Client: The target is a STAS domain-containing protein from Pseudodesulfovibrio: MTASVSIMPCADHLRVTVVGDIRSIDEIIHFSTRYRAAARQYGLRGILLDYRRAVFHLDYHDLLELAEYAADRHFQLDGLRLAALCAPEHLAQHRRYETIAANRSTAYLVFTDETEAMDRLSAS

The starting minibinder is: SYAFIYDELIESAVNLLDEVAKSDPELAADLWNIFNKYTDELDVKTSEEEVIDKFKEMFEEMMKVSDDPEINKQLQDLYDDADEMKKELNQ

Modelled complex:
Amino acid sequence: MTASVSIMPCADHLRVTVVGDIRSIDEIIHFSTRYRAAARQYGLRGILLDYRRAVFHLDYHDLLELAEYAADRHFQLDGLRLAALCAPEHLAQHRRYETIAANRSTAYLVFTDETEAMDRLSAS
Amino acid sequence: SYAFIYDELIESAVNLLDEVAKSDPELAADLWNIFNKYTDELDVKTSEEEVIDKFKEMFEEMMKVSDDPEINKQLQDLYDDADEMKKELNQ
Repeated sequence: MTASVSIMPCADHLRVTVVGDIRSIDEIIHFSTRYRAAARQYGLRGILLDYRRAVFHLDYHDLLELAEYAADRHFQLDGLRLAALCAPEHLAQHRRYETIAANRSTAYLVFTDETEAMDRLSAS
Repeated sequence: SYAFIYDELIESAVNLLDEVAKSDPELAADLWNIFNKYTDELDVKTSEEEVIDKFKEMFEEMMKVSDDPEINKQLQDLYDDADEMKKELNQ
């Protein structure tokens, strides 16, 4: 049931790999709190979220609640750059969240190509 | 909920550790090691009361490592805040 989450500090970014099934926003809040703390520990401002092996079993209400949480926490003011990687077959769900979050002034950018995601993290 | 309590406790701890790192990097490294030790044990299945108790234990251990009275006062404040959170949970 529980997905595995790996947090690896690299030279210029934090790499977060999620493998398995995510079934609640509480799980996402938990691992996002973990990776945000790790980014601060290592002084890294870029975070690559590798969701290519993750499946998010979330409905529309879940996505709204998650976006409201992110807005309340003022993630747009964190100074972190996030780029997500997903499997092509899951892109539509991630795009839905991308739109919902953007409507609340929170950036969530999703890619299927690792080079494009890394370019997002390097942009100034 | 668990995730919101966890988030609040993490944020408070990390804010202090960031401040310590600015003035005492060696102490900050020790405190981060303690932080990682306690937080690595937690997951979404951990009860709210257990999460709070683990953070209280973490702050106590950090106070044993730190010789700085100002940092220890801040750690005590965090411990007391967690204790108050636990009281509110049990009401």

Consultant: All structures and effects here are a model's predictions, plausible but untested by experiment.

Client: The first mutant puts tryptophan in place of the binder's Tyr2, isoleucine for Phe4, and aspartate for Tyr6 and Asn15. The aromatics contact the target's Ile29, His30, Thr33 and Tyr69, while Asn15 hydrogen-bonds to its Arg40. Is affinity lost?

Consultant: Yes, predicted affinity falls sharply, with no reliable pose. Changing three interface rings at once, one to a charge, may disrupt too much packing.

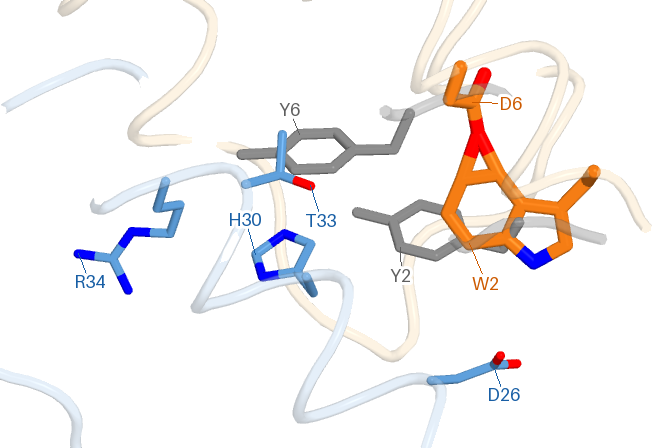
Aspartate 6 and tryptophan 2 overlaid on the earlier pose near the target's His30 and Thr33, with old side chains gray, new ones orange and target residues blue. Here and below, any dashes link polar atoms that lie close in one sampled model; the text counts only contacts that most of the models share.

Client: Is phenylalanine in place of Tyr6, with tyrosine for Phe35, stronger or weaker? The originals rest on the target's His30 and Thr33, and Ala37, respectively.

Consultant: Much weaker, the model predicts, and it cannot place the binder. One hydroxyl goes and another arrives; either could matter.

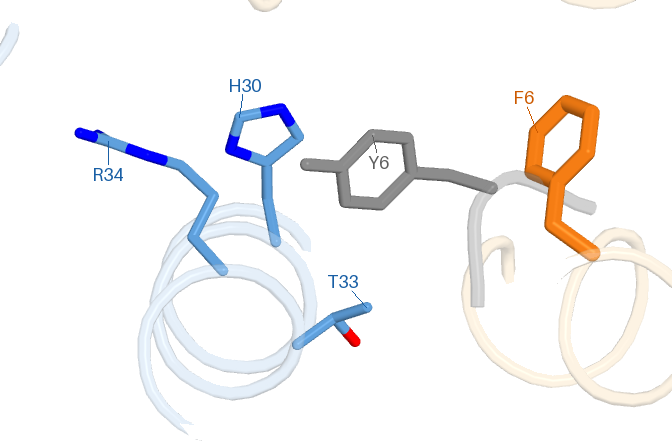
Phenylalanine 6 overlaid on the earlier pose by the target's His30, Thr33 and Arg34.

Client: Consider phenylalanine in place of Tyr6, glutamate for Asn15, isoleucine for Leu42 and serine for Asp43. The last two only graze the target's His30. Does this raise, lower or preserve binding?

Consultant: It greatly lowers predicted binding. With no dependable pose, contacts cannot explain why.

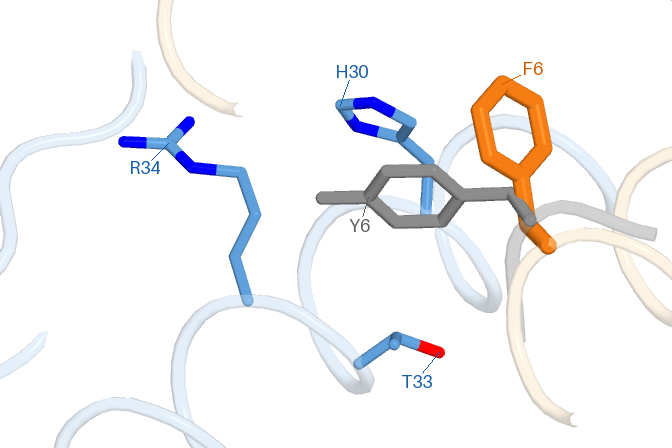
Phenylalanine 6 superimposed on the earlier pose beside the target's His30, Thr33 and Arg34.

Client: Take glutamine in place of Ala3, threonine for Ile10, serine for Val14 and tyrosine for Asn15. The originals meet the target's Asp26, Ile29, Thr33, Ala37 and Arg40. The consequence?

Consultant: Decline, as predicted. Gln3 and Ser14 hydrogen-bond to the target's Asp26 and Arg40, but Arg40 loses its bond to position 15 and its salt bridge to the binder's Asp18. The new bonds may not repay these losses and the reduced nonpolar packing.

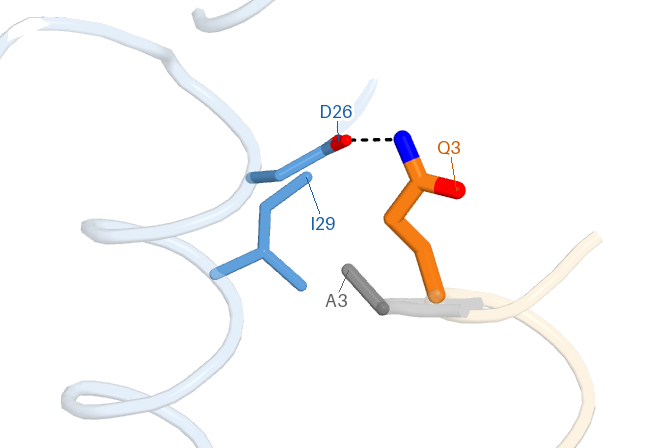
Glutamine 3 with the target's Asp26 and Ile29.

Client: Ser1 brushes the target's Asp26, and Glu11 forms salt bridges with its Arg40 and Arg73. Would glutamate in place of Ser1 and glutamine for Glu11 change binding?

Consultant: Yes, modelled binding is far weaker, with no trustworthy pose. Adding negative charge near an aspartate and removing it near arginines could both hurt.

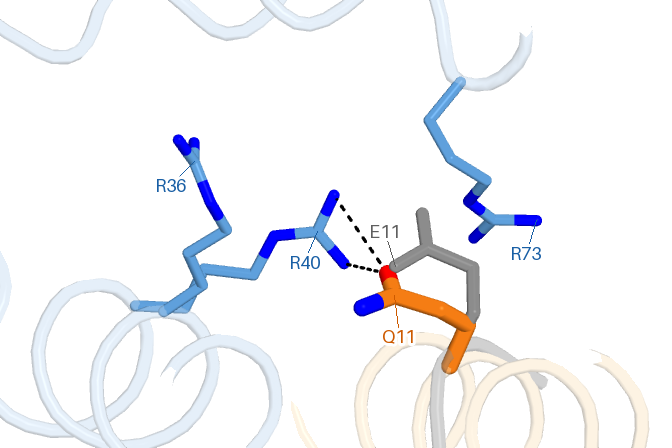
Glutamine 11 with the target's Arg36, Arg40 and Arg73.

Client: Does leucine in place of Tyr6, with aspartate for Asn36, lose affinity? Tyr6 lies against the target's His30 and Thr33; Asn36 hydrogen-bonds to its Gln41.

Consultant: Yes, heavily, by prediction, and the pose is uncertain. Leucine lacks a flat ring and aspartate cannot donate a hydrogen bond, so both are suspects.

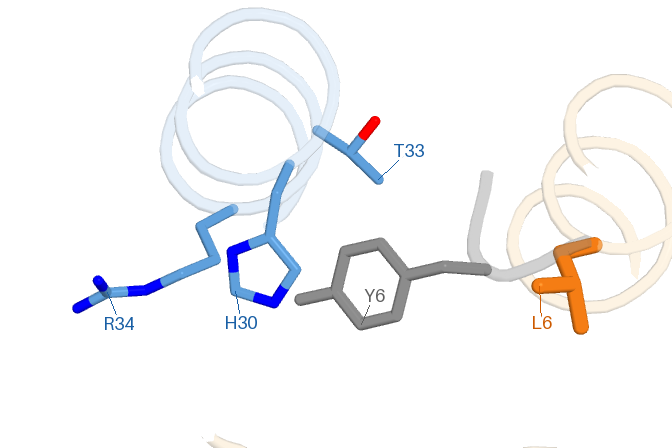
Leucine 6 overlaid on the earlier pose near the target's His30, Thr33 and Arg34.

Client: Next come aspartate in place of Glu11, tyrosine for Phe35, valine for Leu42 and glycine for Asp43. The originals meet the target's Arg40, Arg73, Ala37 and, faintly, His30. Stronger or weaker?

Consultant: Weaker, in the model. The shorter Asp11 reaches Arg40 alone, Tyr35 hardly meets Ala37, and the binder's Asn36 loses the target's Gln41. That probably outweighs Val42's new backbone bond to His30.

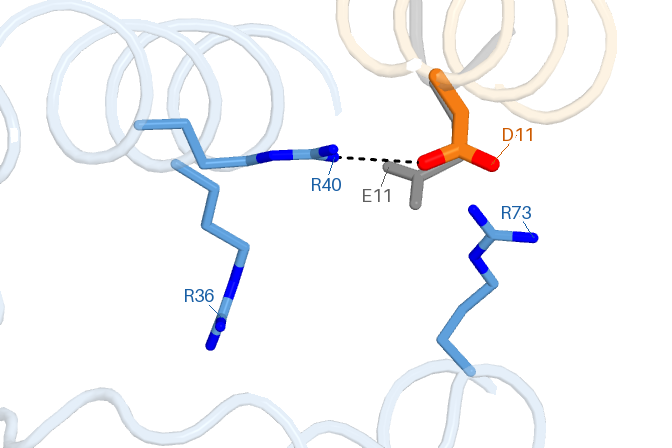
Aspartate 11 with the target's Arg36, Arg40 and Arg73.

Client: Consider tyrosine in place of Asp7 and glutamate for Trp32. Asp7 bonds to the target's Tyr69 and Arg73; Trp32 leans on its Gln41. What happens to binding?

Consultant: Predicted binding drops steeply, and no convincing pose emerges. Trading a large ring for a charge at 32 may be costly, though neither mutation is isolated.

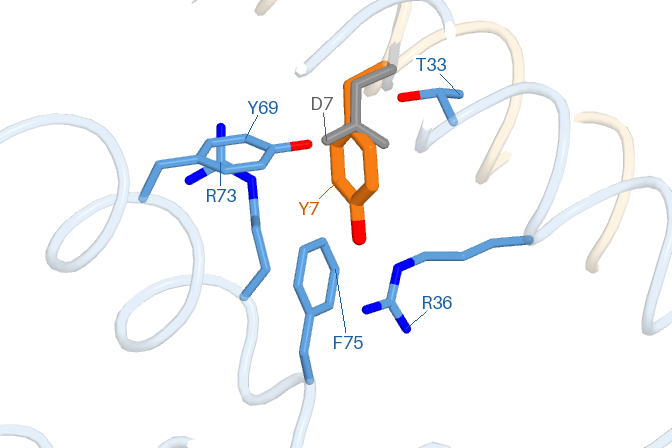
Tyrosine 7 among the target's Thr33, Tyr69, Arg73 and Phe75.

Client: What about phenylalanine in place of Tyr6, which contacts the target's His30 and Thr33, with glutamine for Glu41, which has no lasting partner?

Consultant: Improvement, computationally, making this the best design so far. Phe6 keeps both contacts and adds the target's Arg34, while Gln41 stays clear. Phe6 also appeared in two much poorer mutants, so its value may depend on accompanying mutations, and Gln41 may contribute indirectly.

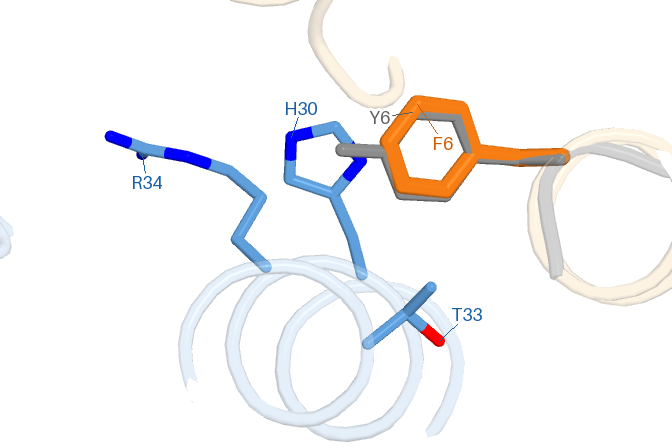
Phenylalanine 6 with the target's His30, Thr33 and Arg34.

Client: Building on that, would lysine in place of Tyr2, serine for Ala3, tyrosine for Phe6 and phenylalanine for Asp7 bind differently? The originals touch the target's Asp26, Ile29, His30, Thr33, Arg34, Tyr69 and Arg73.

Consultant: Yes, more weakly, by prediction. Ser3 bonds to the target's Asp26 and Phe7 reaches its Phe75, but Lys2 abandons His30 and Tyr6 misses Arg34. Losing those ring contacts may outweigh the gains.

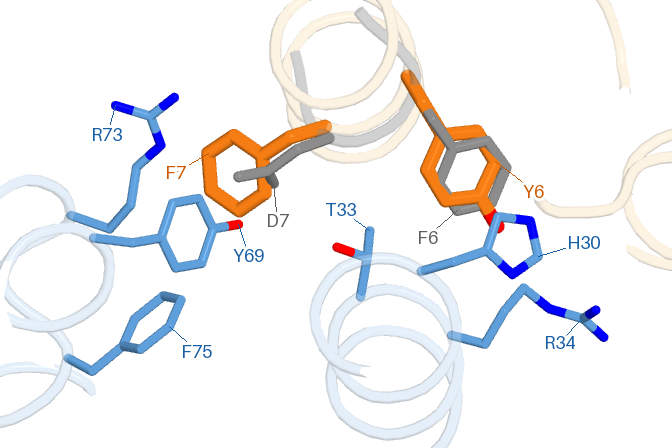
Phenylalanine 7 and tyrosine 6 with the target's His30, Thr33, Arg73 and Phe75.

Client: Does methionine in place of Ala3, with glutamine for Phe6, lose affinity? Ala3 nestles against the target's Asp26 and Ile29, Phe6 against His30, Thr33 and Arg34.

Consultant: Yes, the predicted loss is large, with no settled pose. Every mutant lacking a ring at 6 has fared badly, though methionine might also crowd position 3.

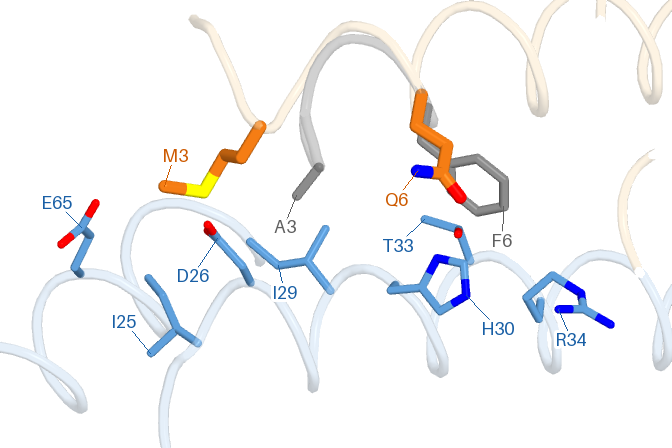
Methionine 3 and glutamine 6 with the target's Asp26, Ile29, His30 and Thr33.

Client: Is arginine in place of both Asp43 and Lys45 stronger or weaker? In this binder loop, Asp43 skims the target's His30 and Lys45 has no regular partner.

Consultant: Far weaker, as modelled. Arg45 hydrogen-bonds to the target's Thr2, but Arg43 sits near its Arg34, where like charges probably repel.

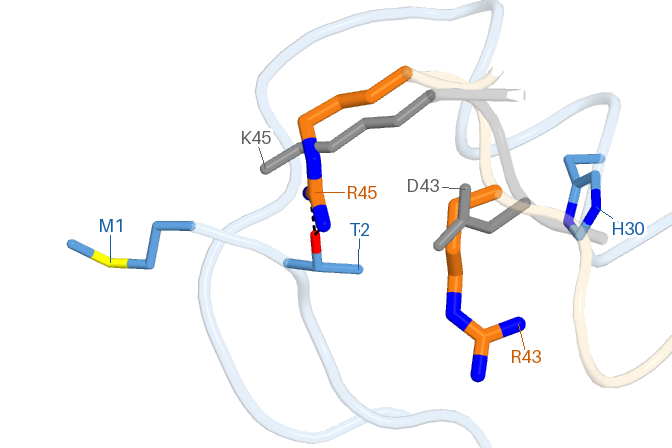
Arginines 43 and 45 with the target's Met1, Thr2 and His30.

Client: Consider phenylalanine in place of Tyr2, asparagine for Asp18, and proline for Phe35 and Asp43. The originals respectively bond to the target's His30, pair with Arg40, cover Ala37 and graze His30. How does binding respond?

Consultant: Computed binding falls greatly, leaving no credible pose. Proline at 35 could distort the binder's second helix, though the other mutations may contribute.

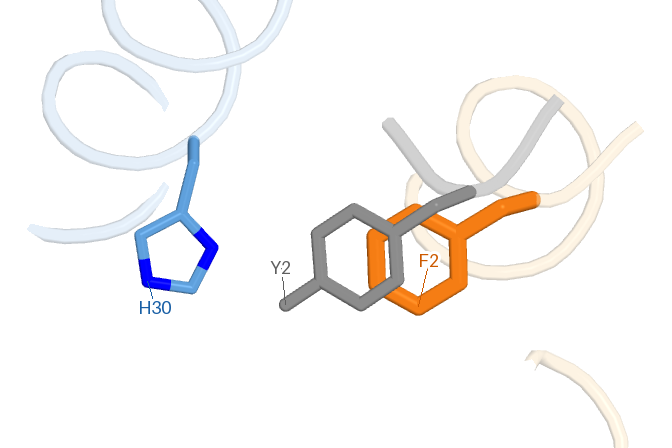
Phenylalanine 2 overlaid on the earlier pose beside the target's His30.

Client: Glu11 now pairs with the target's Arg73, and Asp18 with its Arg40. A verdict on aspartate in place of Glu11 and serine for Asp18?

Consultant: Decline, the model suggests. Asp11 switches to Arg40, Ser18 scarcely reaches it, and the binder's Phe4 and Asp7 stop packing against the target's Tyr69. Shorter side chains seem to span this region poorly.

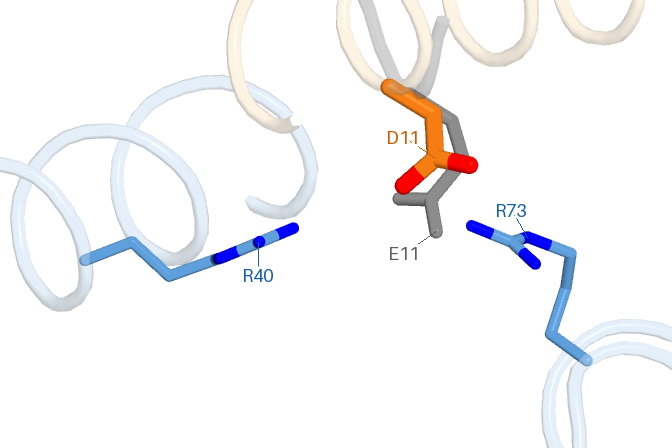
Aspartate 11 with the target's Arg40 and Arg73.

Client: Would tyrosine in place of Asp7 and glutamine for Asp18 alter binding? Asp7 bonds to the target's Tyr69 and Arg73, Asp18 to its Arg40.

Consultant: Yes, predicted binding strengthens, giving a new best design so far. Tyr7 lies against Arg73 and the target's Phe75, while Gln18 bonds to and rests along Arg40. The binder's Glu11 loses Arg73, but its Asp40 pairs with the target's Arg34. Broader packing plausibly compensates for lost salt bridges, and Tyr7's earlier poor showing may reflect the accompanying Glu32.

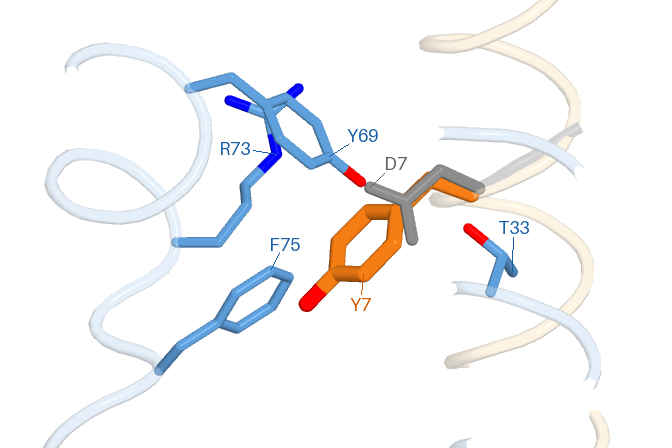
Tyrosine 7 with the target's Thr33, Tyr69, Arg73 and Phe75.

Client: From there, does asparagine in place of Glu11, with leucine for Trp32, lose affinity? Glu11 currently pairs with the target's Arg40; Trp32 touches its Gln41.

Consultant: Yes, a great deal of predicted affinity. Asn11 hardly reaches Arg40. Leu32 still meets Gln41, but the binder's Phe35, Asn36 and Asp40 lose their usual partners. Both the missing charge and a shifted second helix may matter.

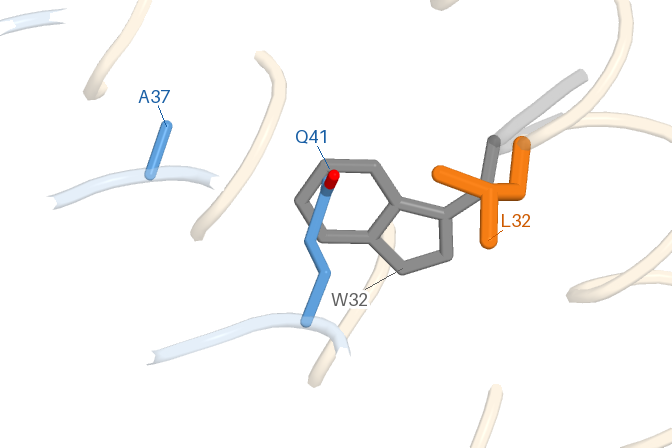
Leucine 32 with the target's Ala37 and Gln41.

Client: Is glycine in place of Ala3, with asparagine for Lys45, stronger or weaker? Ala3 contacts the target's Asp26 and Ile29; Lys45 brushes its Met1.

Consultant: Neither; it is predicted to be about level, so it is not kept. Gly3 bonds to Asp26 through its backbone and the binder's Phe4 gains Ile29, perhaps offsetting the lost methyl. Asn45 finds no steady partner.

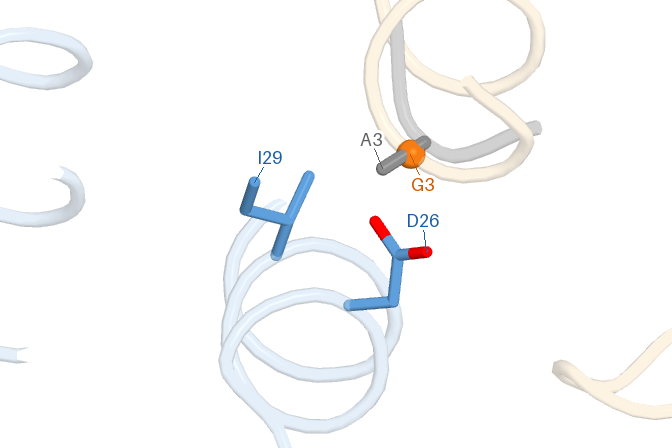
Glycine 3 with the target's Asp26 and Ile29.

Client: Consider glycine in place of Ala3, methionine for Phe4, proline for Asp43 and valine for Ile71. Ala3 meets the target's Asp26 and Ile29, Phe4 grazes Arg73, Asp43 grazes His30, and Ile71 has no steady partner. Is binding raised, lowered or preserved?

Consultant: Raised, by prediction, and all four are kept. Met4 settles against the target's Ile29 and Tyr69. The binder's first three residues all hydrogen-bond to Asp26, though Tyr2 loses its bond to His30. Pro43 and Val71 add little contact. Since glycine brought no gain alongside Asn45, flexible methionine may be helping, but it is not isolated.

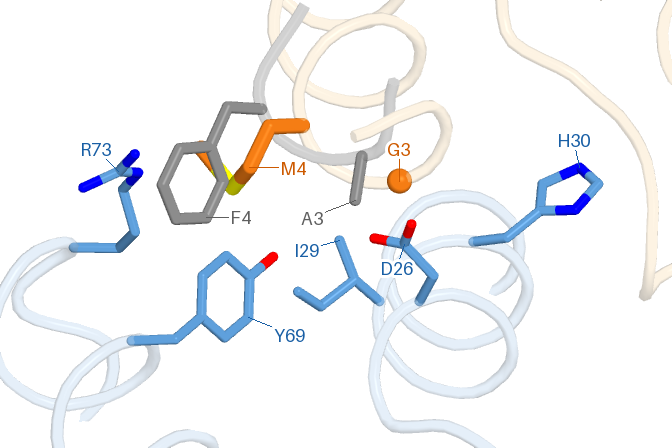
Methionine 4 and glycine 3 with the target's Asp26, Ile29 and Tyr69.

Client: Which design is best overall, and what does this target want?

Consultant: That last mutant, with a confidently modelled interface and far better predicted binding than the start: SYGMIFYELIESAVNLLQEVAKSDPELAADLWNIFNKYTDQLPVKTSEEEVIDKFKEMFEEMMKVSDDPEVNKQLQDLYDDADEMKKELNQ

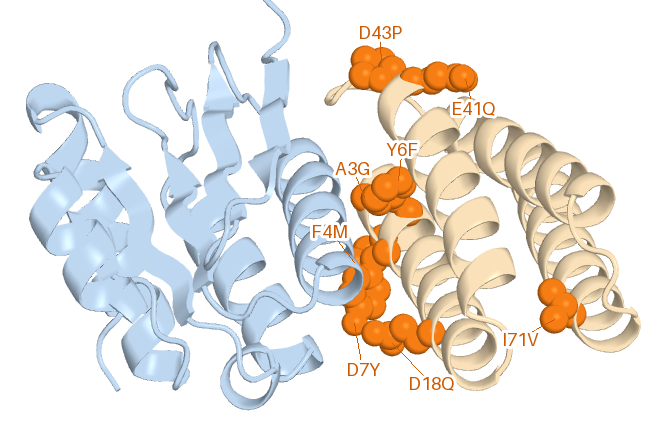
The final complex, target pale blue and binder pale orange, with changed side chains as orange spheres.

Consultant: The predictions favor a first helix whose tip offers hydrogen bonds to the target's Asp26, with a small residue at 3 and methionine at 4 against Ile29 and Tyr69. They favor rings at binder positions 2 and 6 by the target's His30, tyrosine at 7 by its Arg73 and Phe75, and nonpolar Ile10 and Val14. The target's Arg40 suits the binder's Glu11, Asn15 and Gln18. On the binder's second helix, Trp32, Phe35 and Asn36 cover the target's Ala37 and Gln41, while Asp40 pairs with its Arg34.

Although mutations always came in groups, the predictions argue against removing the ring at 6 or 32, shortening or neutralizing Glu11, putting proline within the second helix, and bringing positive charge near the target's Arg34.